# Fitting a minibinder to a Campylobacter transposase

A proline set within a helix, with tyrosines close by, marks this site on a Campylobacter transposase. The sequence shown may be just one domain of the protein.

Target: MVNLIKELEDIKVASEDEIFNLVCELIPQTKYILDNEKGMGKNLAIYLFPIFYYSKDKNYKEIISFLGLTPTIYESGTSVKKRTKIDKKGSNLVRKALFMSALSCVRFNPKFKDFYERLLSNGKPKKVALIAVCNKMIRHLKNKYFRYE

Starting binder: MKKKEKIAKKAKKFMKKFRKKNEKLYEKAKKSDDKEVRLEFIFDIAEAQAEFSEEIDIFKKKLK

The predicted pose of the binder on its target:
Amino acid sequence: MVNLIKELEDIKVASEDEIFNLVCELIPQTKYILDNEKGMGKNLAIYLFPIFYYSKDKNYKEIISFLGLTPTIYESGTSVKKRTKIDKKGSNLVRKALFMSALSCVRFNPKFKDFYERLLSNGKPKKVALIAVCNKMIRHLKNKYFRYE
Amino acid sequence: MKKKEKIAKKAKKFMKKFRKKNEKLYEKAKKSDDKEVRLEFIFDIAEAQAEFSEEIDIFKKKLK
């Protein structure tokens, strides 16, 4: 029993490390970003950073749109009109990783913490404020680390 | 002999299935010279990893 639980955990960790190494190989700035952005970790890098590289011709608003993170789409349902090579499952995984990273960023990253707290003080529901943090994270990452000039 | 032994058998079978699928995906990603194609395999690998991680957490809880 104990040996199997450890084996399961070891495989999980090793697999995450393999994916992360491949992401770092294809997107060299990955480690630099994680070192400089508190609250952002390997899971965010695995699921989100390939999106920025794959969609390098798109601005951050287009990326937000096809991930289904616009406030209008979120409030009125989940109808995503534009399709990319990312299917519905991939989009859900990216949103989950981004949301979990946003929870960490509002605790440990002063920029996102201050933004989140302002939204709460203005009466925004917590979930709405966290989605706004997700959008700000995409804008920040795209503009600072994934510019193509 | 217990319910936990049946769960352990299922967990071992699931690990083997994941390793085979993962090896195939990594082989495909490594064979391509096209960076865009390699990045698309990252989405497939990440999806397989997410499914594996969810099932692992379920097995861990049942085996404790």

All structures and binding outcomes here are computed, not measured. Each trial changes the incumbent, the best version of this two-helix binder so far.

## Trial 1

Problem: Does Phe43→Met, in the second helix, weaken binding?

Solution: No, predicted binding is about unchanged, so the incumbent stays. Phenylalanine packs against target Pro50, Ile51 and Ile86, while methionine keeps only Ile86. The full ring appears dispensable.

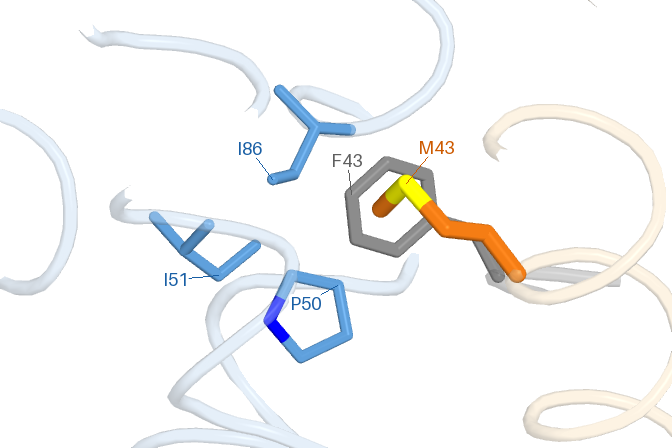
Phe43→Met beside target Pro50, Ile51 and Ile86, with the old side chain gray, the new one orange and target residues blue. In every panel, a dashed line is a polar contact in that particular model; a bond that most other predictions lack is treated as absent in the text.

## Trial 2

Problem: Is the combination Tyr26→Ala, Glu51→Asp, Phe59→Leu and Lys60→Arg an upgrade?

Solution: No, a predicted downgrade, and it is dropped. No reliable bound arrangement emerges. Alanine removes a ring that covers target Glu18, Ile19 and Leu22, a plausible cost, but the other changes may contribute.

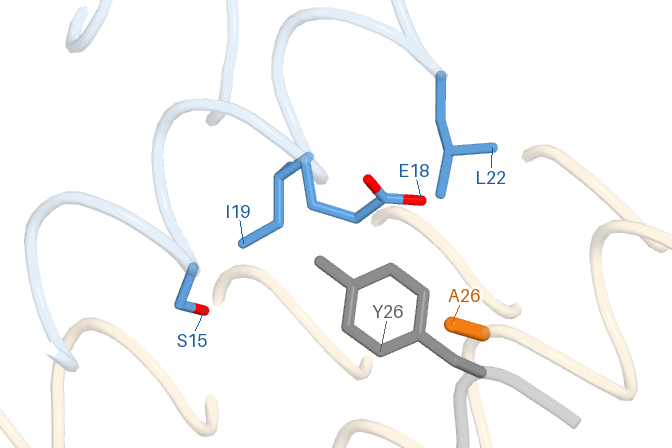
Tyr26→Ala with target Ser15, Glu18, Ile19 and Leu22.

## Trial 3

Problem: Would you keep a variant with Glu5→Ile, Phe43→Gly, Ser53→Tyr and Lys64→Ile?

Solution: Drop it; predicted binding suffers badly, and the binder's placement is uncertain. Glycine strips away a hydrophobic side chain and can destabilize a helix. Tyrosine adds bulk where serine hydrogen-bonds to target Lys12. Either could matter.

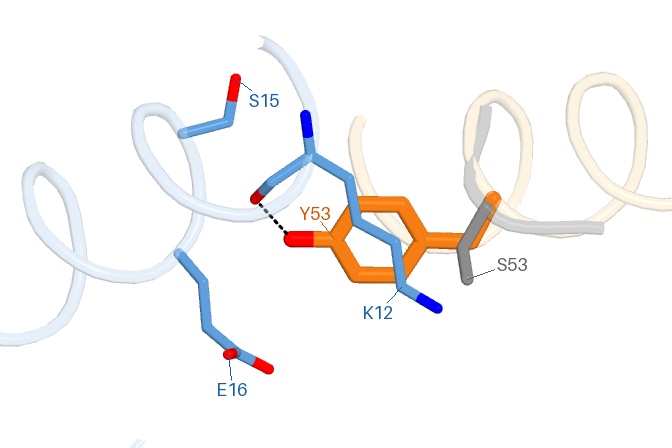
Ser53→Tyr with target Lys12, Ser15 and Glu16.

## Trial 4

Problem: How does Asn22→His rate: better, worse or equivalent?

Solution: A better predicted binder, and the new incumbent. In the first helix, asparagine only grazes target Ser15 and Glu18. Histidine hydrogen-bonds to both and packs against them and Ile19. A ring with polar nitrogens seems to suit this partly polar surface, even though binder Tyr26 lets go of target Ile19.

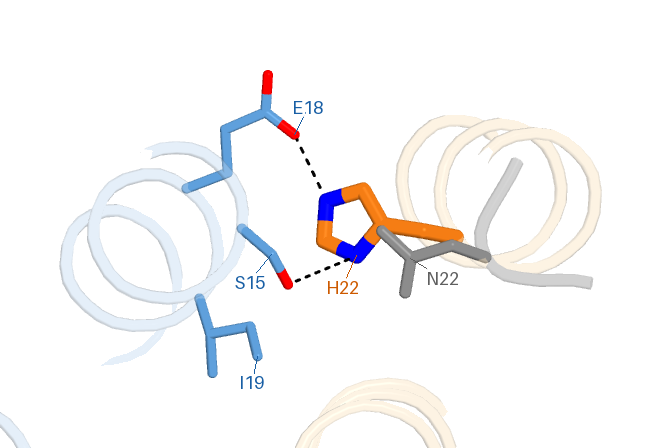
Asn22→His with target Ser15, Glu18 and Ile19.

## Trial 5

Problem: Would Leu39→Phe with Lys60→Trp bind less well than the incumbent?

Solution: Yes, less well by prediction, so both are discarded. Phe39 trades target Tyr54 for Ile27 while keeping Leu26, Pro50 and Tyr53. Trp60 still touches target Ile5 but cannot form lysine's salt bridge to Glu9. Neither effect is isolated.

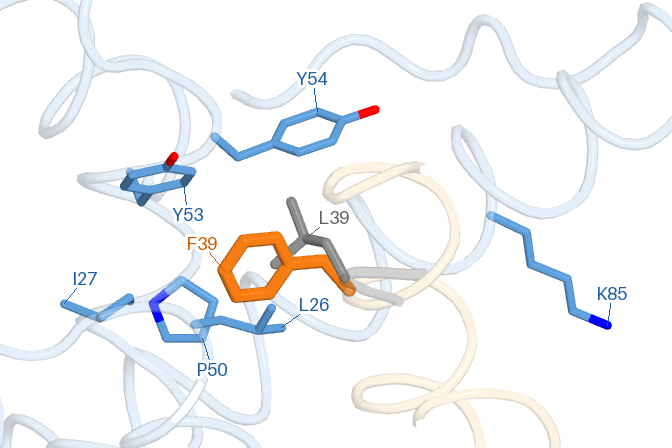
Leu39→Phe with target Leu26, Ile27, Pro50, Tyr53, Tyr54 and Lys85.

## Trial 6

Problem: Does Ala11→Lys affect binding?

Solution: It seems to: predicted binding weakens sharply, and alanine stays. Alanine scarcely reaches target Leu4 and Leu8, whereas lysine packs against both and forms a salt bridge with Glu7. These gains don't explain the result. Perhaps a long, charged side chain crowds the hydrophobic patch, since binder Met15 loses target Glu7 and His22 loses packing against target Glu18.

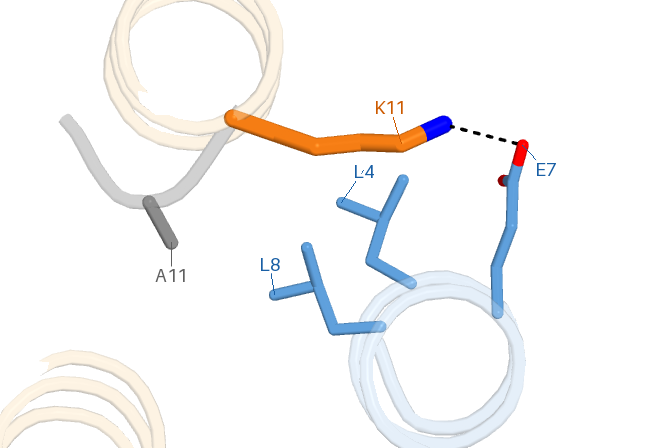
Ala11→Lys with target Leu4, Glu7 and Leu8.

## Trial 7

Problem: Do Lys35→Arg and Phe59→Ser make a weaker binder?

Solution: Yes, weaker as modelled, so neither is kept. Residue 35 shifts from target Leu26 to Tyr53. Residue 59 has no stable target contact either way, so any cost there may lie in the binder's own packing.

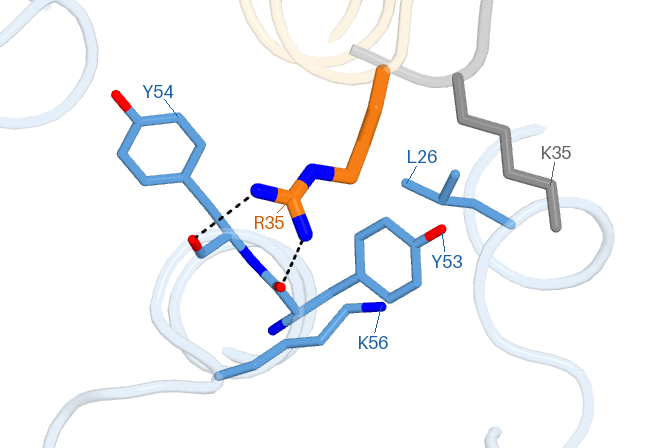
Lys35→Arg with target Leu26, Tyr53, Tyr54 and Lys56.

## Trial 8

Problem: Is Ser53→Trp with Ile56→Trp an upgrade?

Solution: No, a computed downgrade, and it is set aside. Trp53 reaches target Leu8 but gives up serine's hydrogen bond to Lys12. Trp56 exchanges target Lys12 for Ile5. Such large rings may nudge the helices out of place, as binder His22 also loses its hydrogen bond to target Ser15.

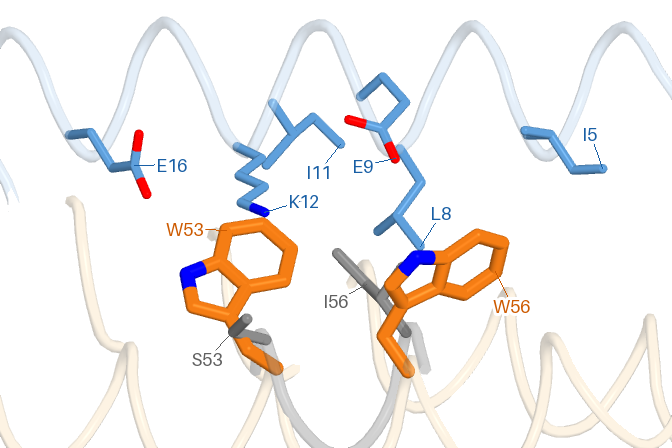
Ser53→Trp and Ile56→Trp with target Ile5, Leu8, Glu9, Ile11, Lys12 and Glu16.

## Trial 9

Problem: Would you keep Lys12→Glu, Glu36→Gln, Phe52→Leu and Glu54→Asp?

Solution: Drop them; predicted binding suffers. Glu12 largely lets go of target Leu4, and the smaller Leu52 loses Leu8. Gln36 gains target Tyr54, while Asp54 only brushes Leu93 and Lys96. Thinner coverage of the target's first helix is one possible cause.

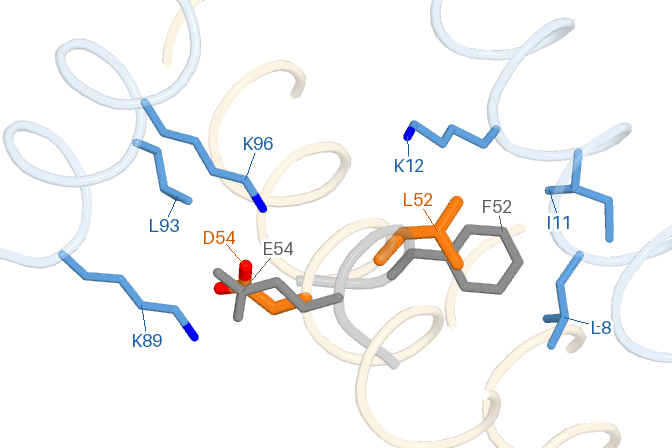
Phe52→Leu and Glu54→Asp with target Leu8, Ile11, Lys12, Lys89, Leu93 and Lys96.

## Trial 10

Problem: Is Leu39→Trp better, worse or equivalent?

Solution: Equivalent in prediction, so leucine remains. Tryptophan swaps target Tyr53 for Ile86, while binder Phe43 loses target Pro50 and Ile51. The extra bulk appears to redistribute packing without improving it.

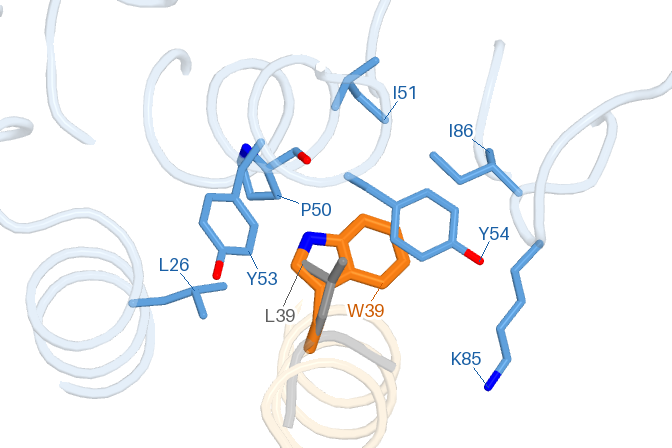
Leu39→Trp with target Leu26, Pro50, Ile51, Tyr53, Tyr54, Lys85 and Ile86.

## Trial 11

Problem: Would Arg19→Met with Lys60→Thr bind less well than the incumbent?

Solution: No, it is predicted to bind better and becomes the incumbent. Met19 keeps arginine's contact with target Ile11 without placing a charge beside that hydrophobic residue. Thr60 holds target Ile5, which binder Leu63 now touches too. The salt bridge to target Glu9 disappears, so it seems inessential. Which change helps is unresolved.

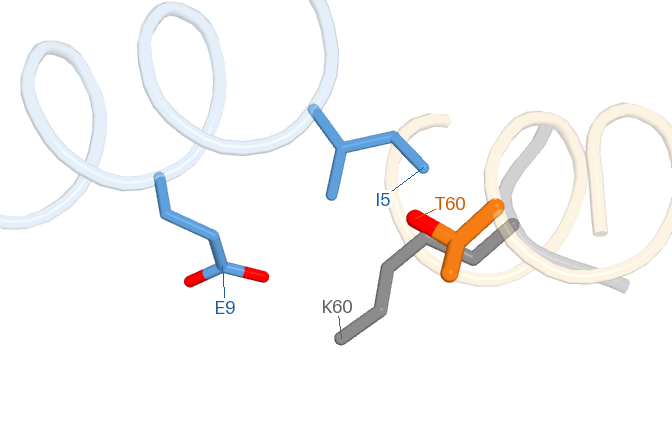
Lys60→Thr with target Ile5 and Glu9.

## Trial 12

Problem: Do His22→Phe, Lys30→Gln, Leu39→Phe and Ile42→Leu affect binding?

Solution: They don't appear to in the prediction, and the incumbent stands. Phe22 retains packing but cannot hydrogen-bond to target Ser15 or Glu18, and Gln30 loses the salt bridge to Glu25. Phe39 gains target Ile27 but loses Pro50 and Tyr54, while Leu42 adds Val23 and Pro50. Gains and losses may cancel.

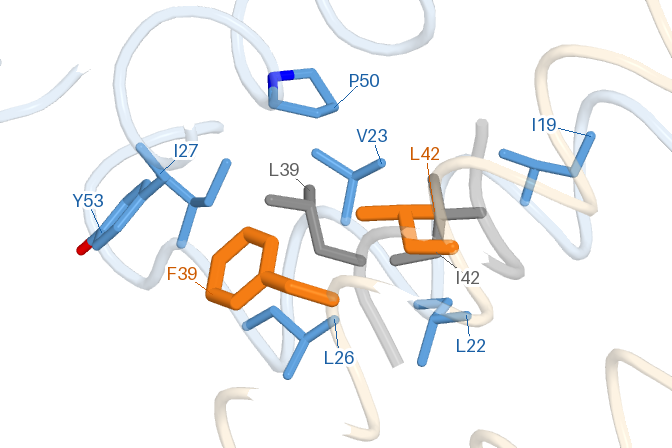
Leu39→Phe and Ile42→Leu with target Ile19, Leu22, Val23, Leu26, Ile27, Pro50 and Tyr53.

## Trial 13

Problem: Do Phe18→His, Glu36→Asp, Phe43→Met and Ala50→Gly weaken binding?

Solution: No, predicted binding strengthens, and all are carried forward. His18 gives up packing on target Ile11 and takes over the hydrogen bond to Ser15 from binder His22. Gly50 keeps a backbone hydrogen bond to target Tyr47 but sheds alanine's packing against Tyr47 and Leu93. Met43 touches the target only lightly, and Asp36 has no lasting contact. A closer fit is possible, since binder Gln49 gains a hydrogen bond to the backbone of target Lys12, but no single change can be credited.

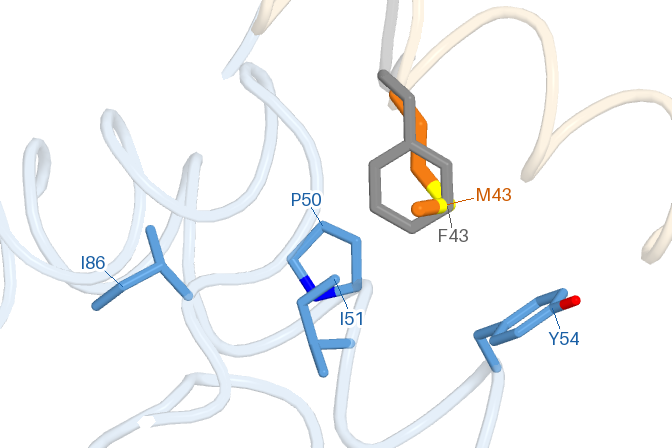
Phe43→Met with target Pro50, Ile51, Tyr54 and Ile86.

## Trial 14

Problem: Is Met15→Arg with Leu39→Phe an upgrade?

Solution: No, a predicted downgrade, so both are dropped. Arg15 keeps methionine's contacts and adds a salt bridge to target Glu7, but brings charge against Leu8 and Ile11. Phe39 loses target Leu26. As with Lys11, pairing with Glu7 may not repay the cost of covering a charged group.

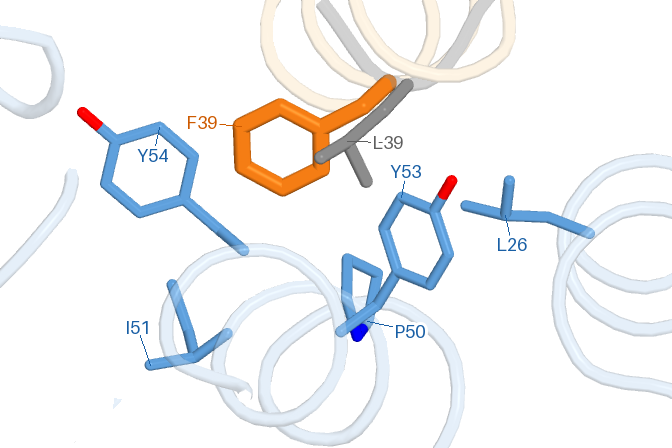
Leu39→Phe with target Leu26, Pro50, Ile51, Tyr53 and Tyr54.

## Trial 15

Problem: Would you keep Leu39→Ile with Phe52→Tyr?

Solution: Keep it as the new incumbent; predicted binding improves. Ile39 trades target Tyr54 for Ile27, while binder Lys35 and Asp36 gain hydrogen bonds to the target's Leu26 backbone and Tyr53, respectively. Tyr52 preserves packing on target Ile11 and Lys12 and adds a hydrogen bond to the Leu8 backbone. Phe39 makes the same trade in trial 5, so the new hydrogen bonds may be the better explanation.

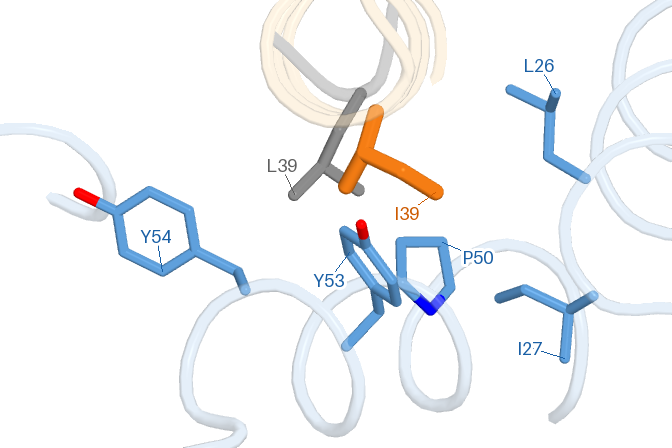
Leu39→Ile with target Leu26, Ile27, Pro50, Tyr53 and Tyr54.

## Trial 16

Problem: Is the set His22→Tyr, Tyr26→Phe, Arg38→Pro and Ala46→Gly better, worse or equivalent?

Solution: A far worse predicted binder, with no dependable placement, and it is discarded. Proline removes the salt bridge to target Glu25 and, with glycine replacing the alanine against Tyr47, may disrupt the binder's second helix. The altered rings facing target Glu18 could also contribute.

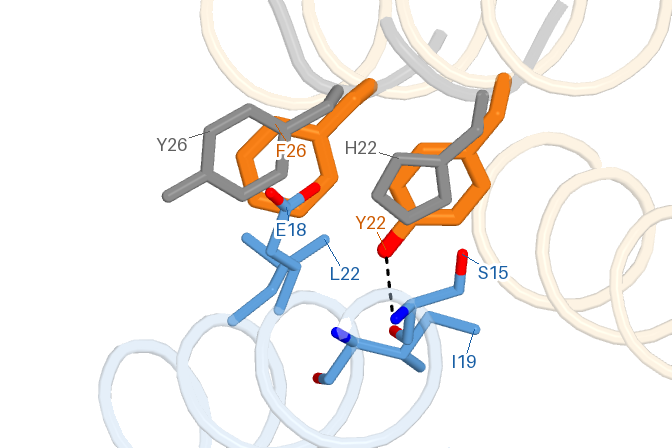
His22→Tyr and Tyr26→Phe with target Ser15, Glu18, Ile19 and Leu22.

## What this target wants

The best design comes from trial 15. It is predicted to bind far better than the start, with a confidently modelled interface.

Final binder: MKKKEKIAKKAKKFMKKHMKKHEKLYEKAKKSDDKDVRIEFIMDIAEAQGEYSEEIDIFTKKLK

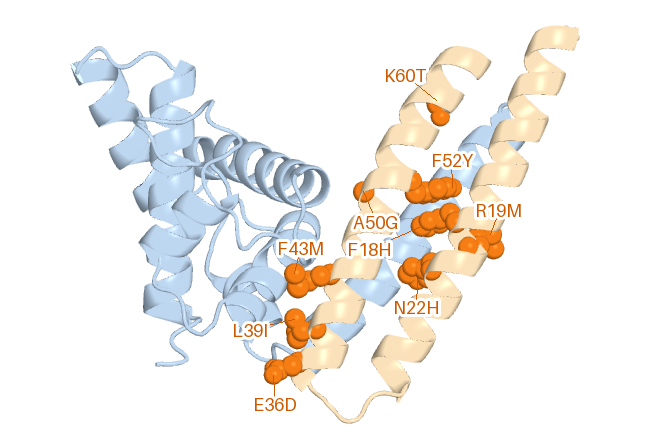
The final complex, with the target pale blue, the binder pale orange and side chains that differ from the start as orange spheres.

The predictions favor uncharged side chains over the target's first helix: binder Met15 and Met19 against Ile11, Ile56 against Leu8, and Thr60 and Leu63 against Ile5. Binder Tyr52 combines packing with a backbone hydrogen bond there, and Ser53 hydrogen-bonds to target Lys12.

Target Ser15 and Glu18 appear to suit polar rings, with His22 the only gain shown in isolation and His18 beside it. Binder Tyr26 covers target Leu22. Around target Leu26 and Pro50, medium-sized hydrophobic residues at binder positions 39, 42 and 43 suffice, flanked by polar contacts from Lys35, Asp36 and Arg38. Small residues at binder positions 46 and 50 face target Tyr47.

The predictions disfavor lysine at binder position 11 and show no advantage for large rings at 39. Less certainly, because the changes come in groups, they argue against arginine at 15, bulky rings at 53 and 56, removing the side chain at 26 or 43, and proline at 38.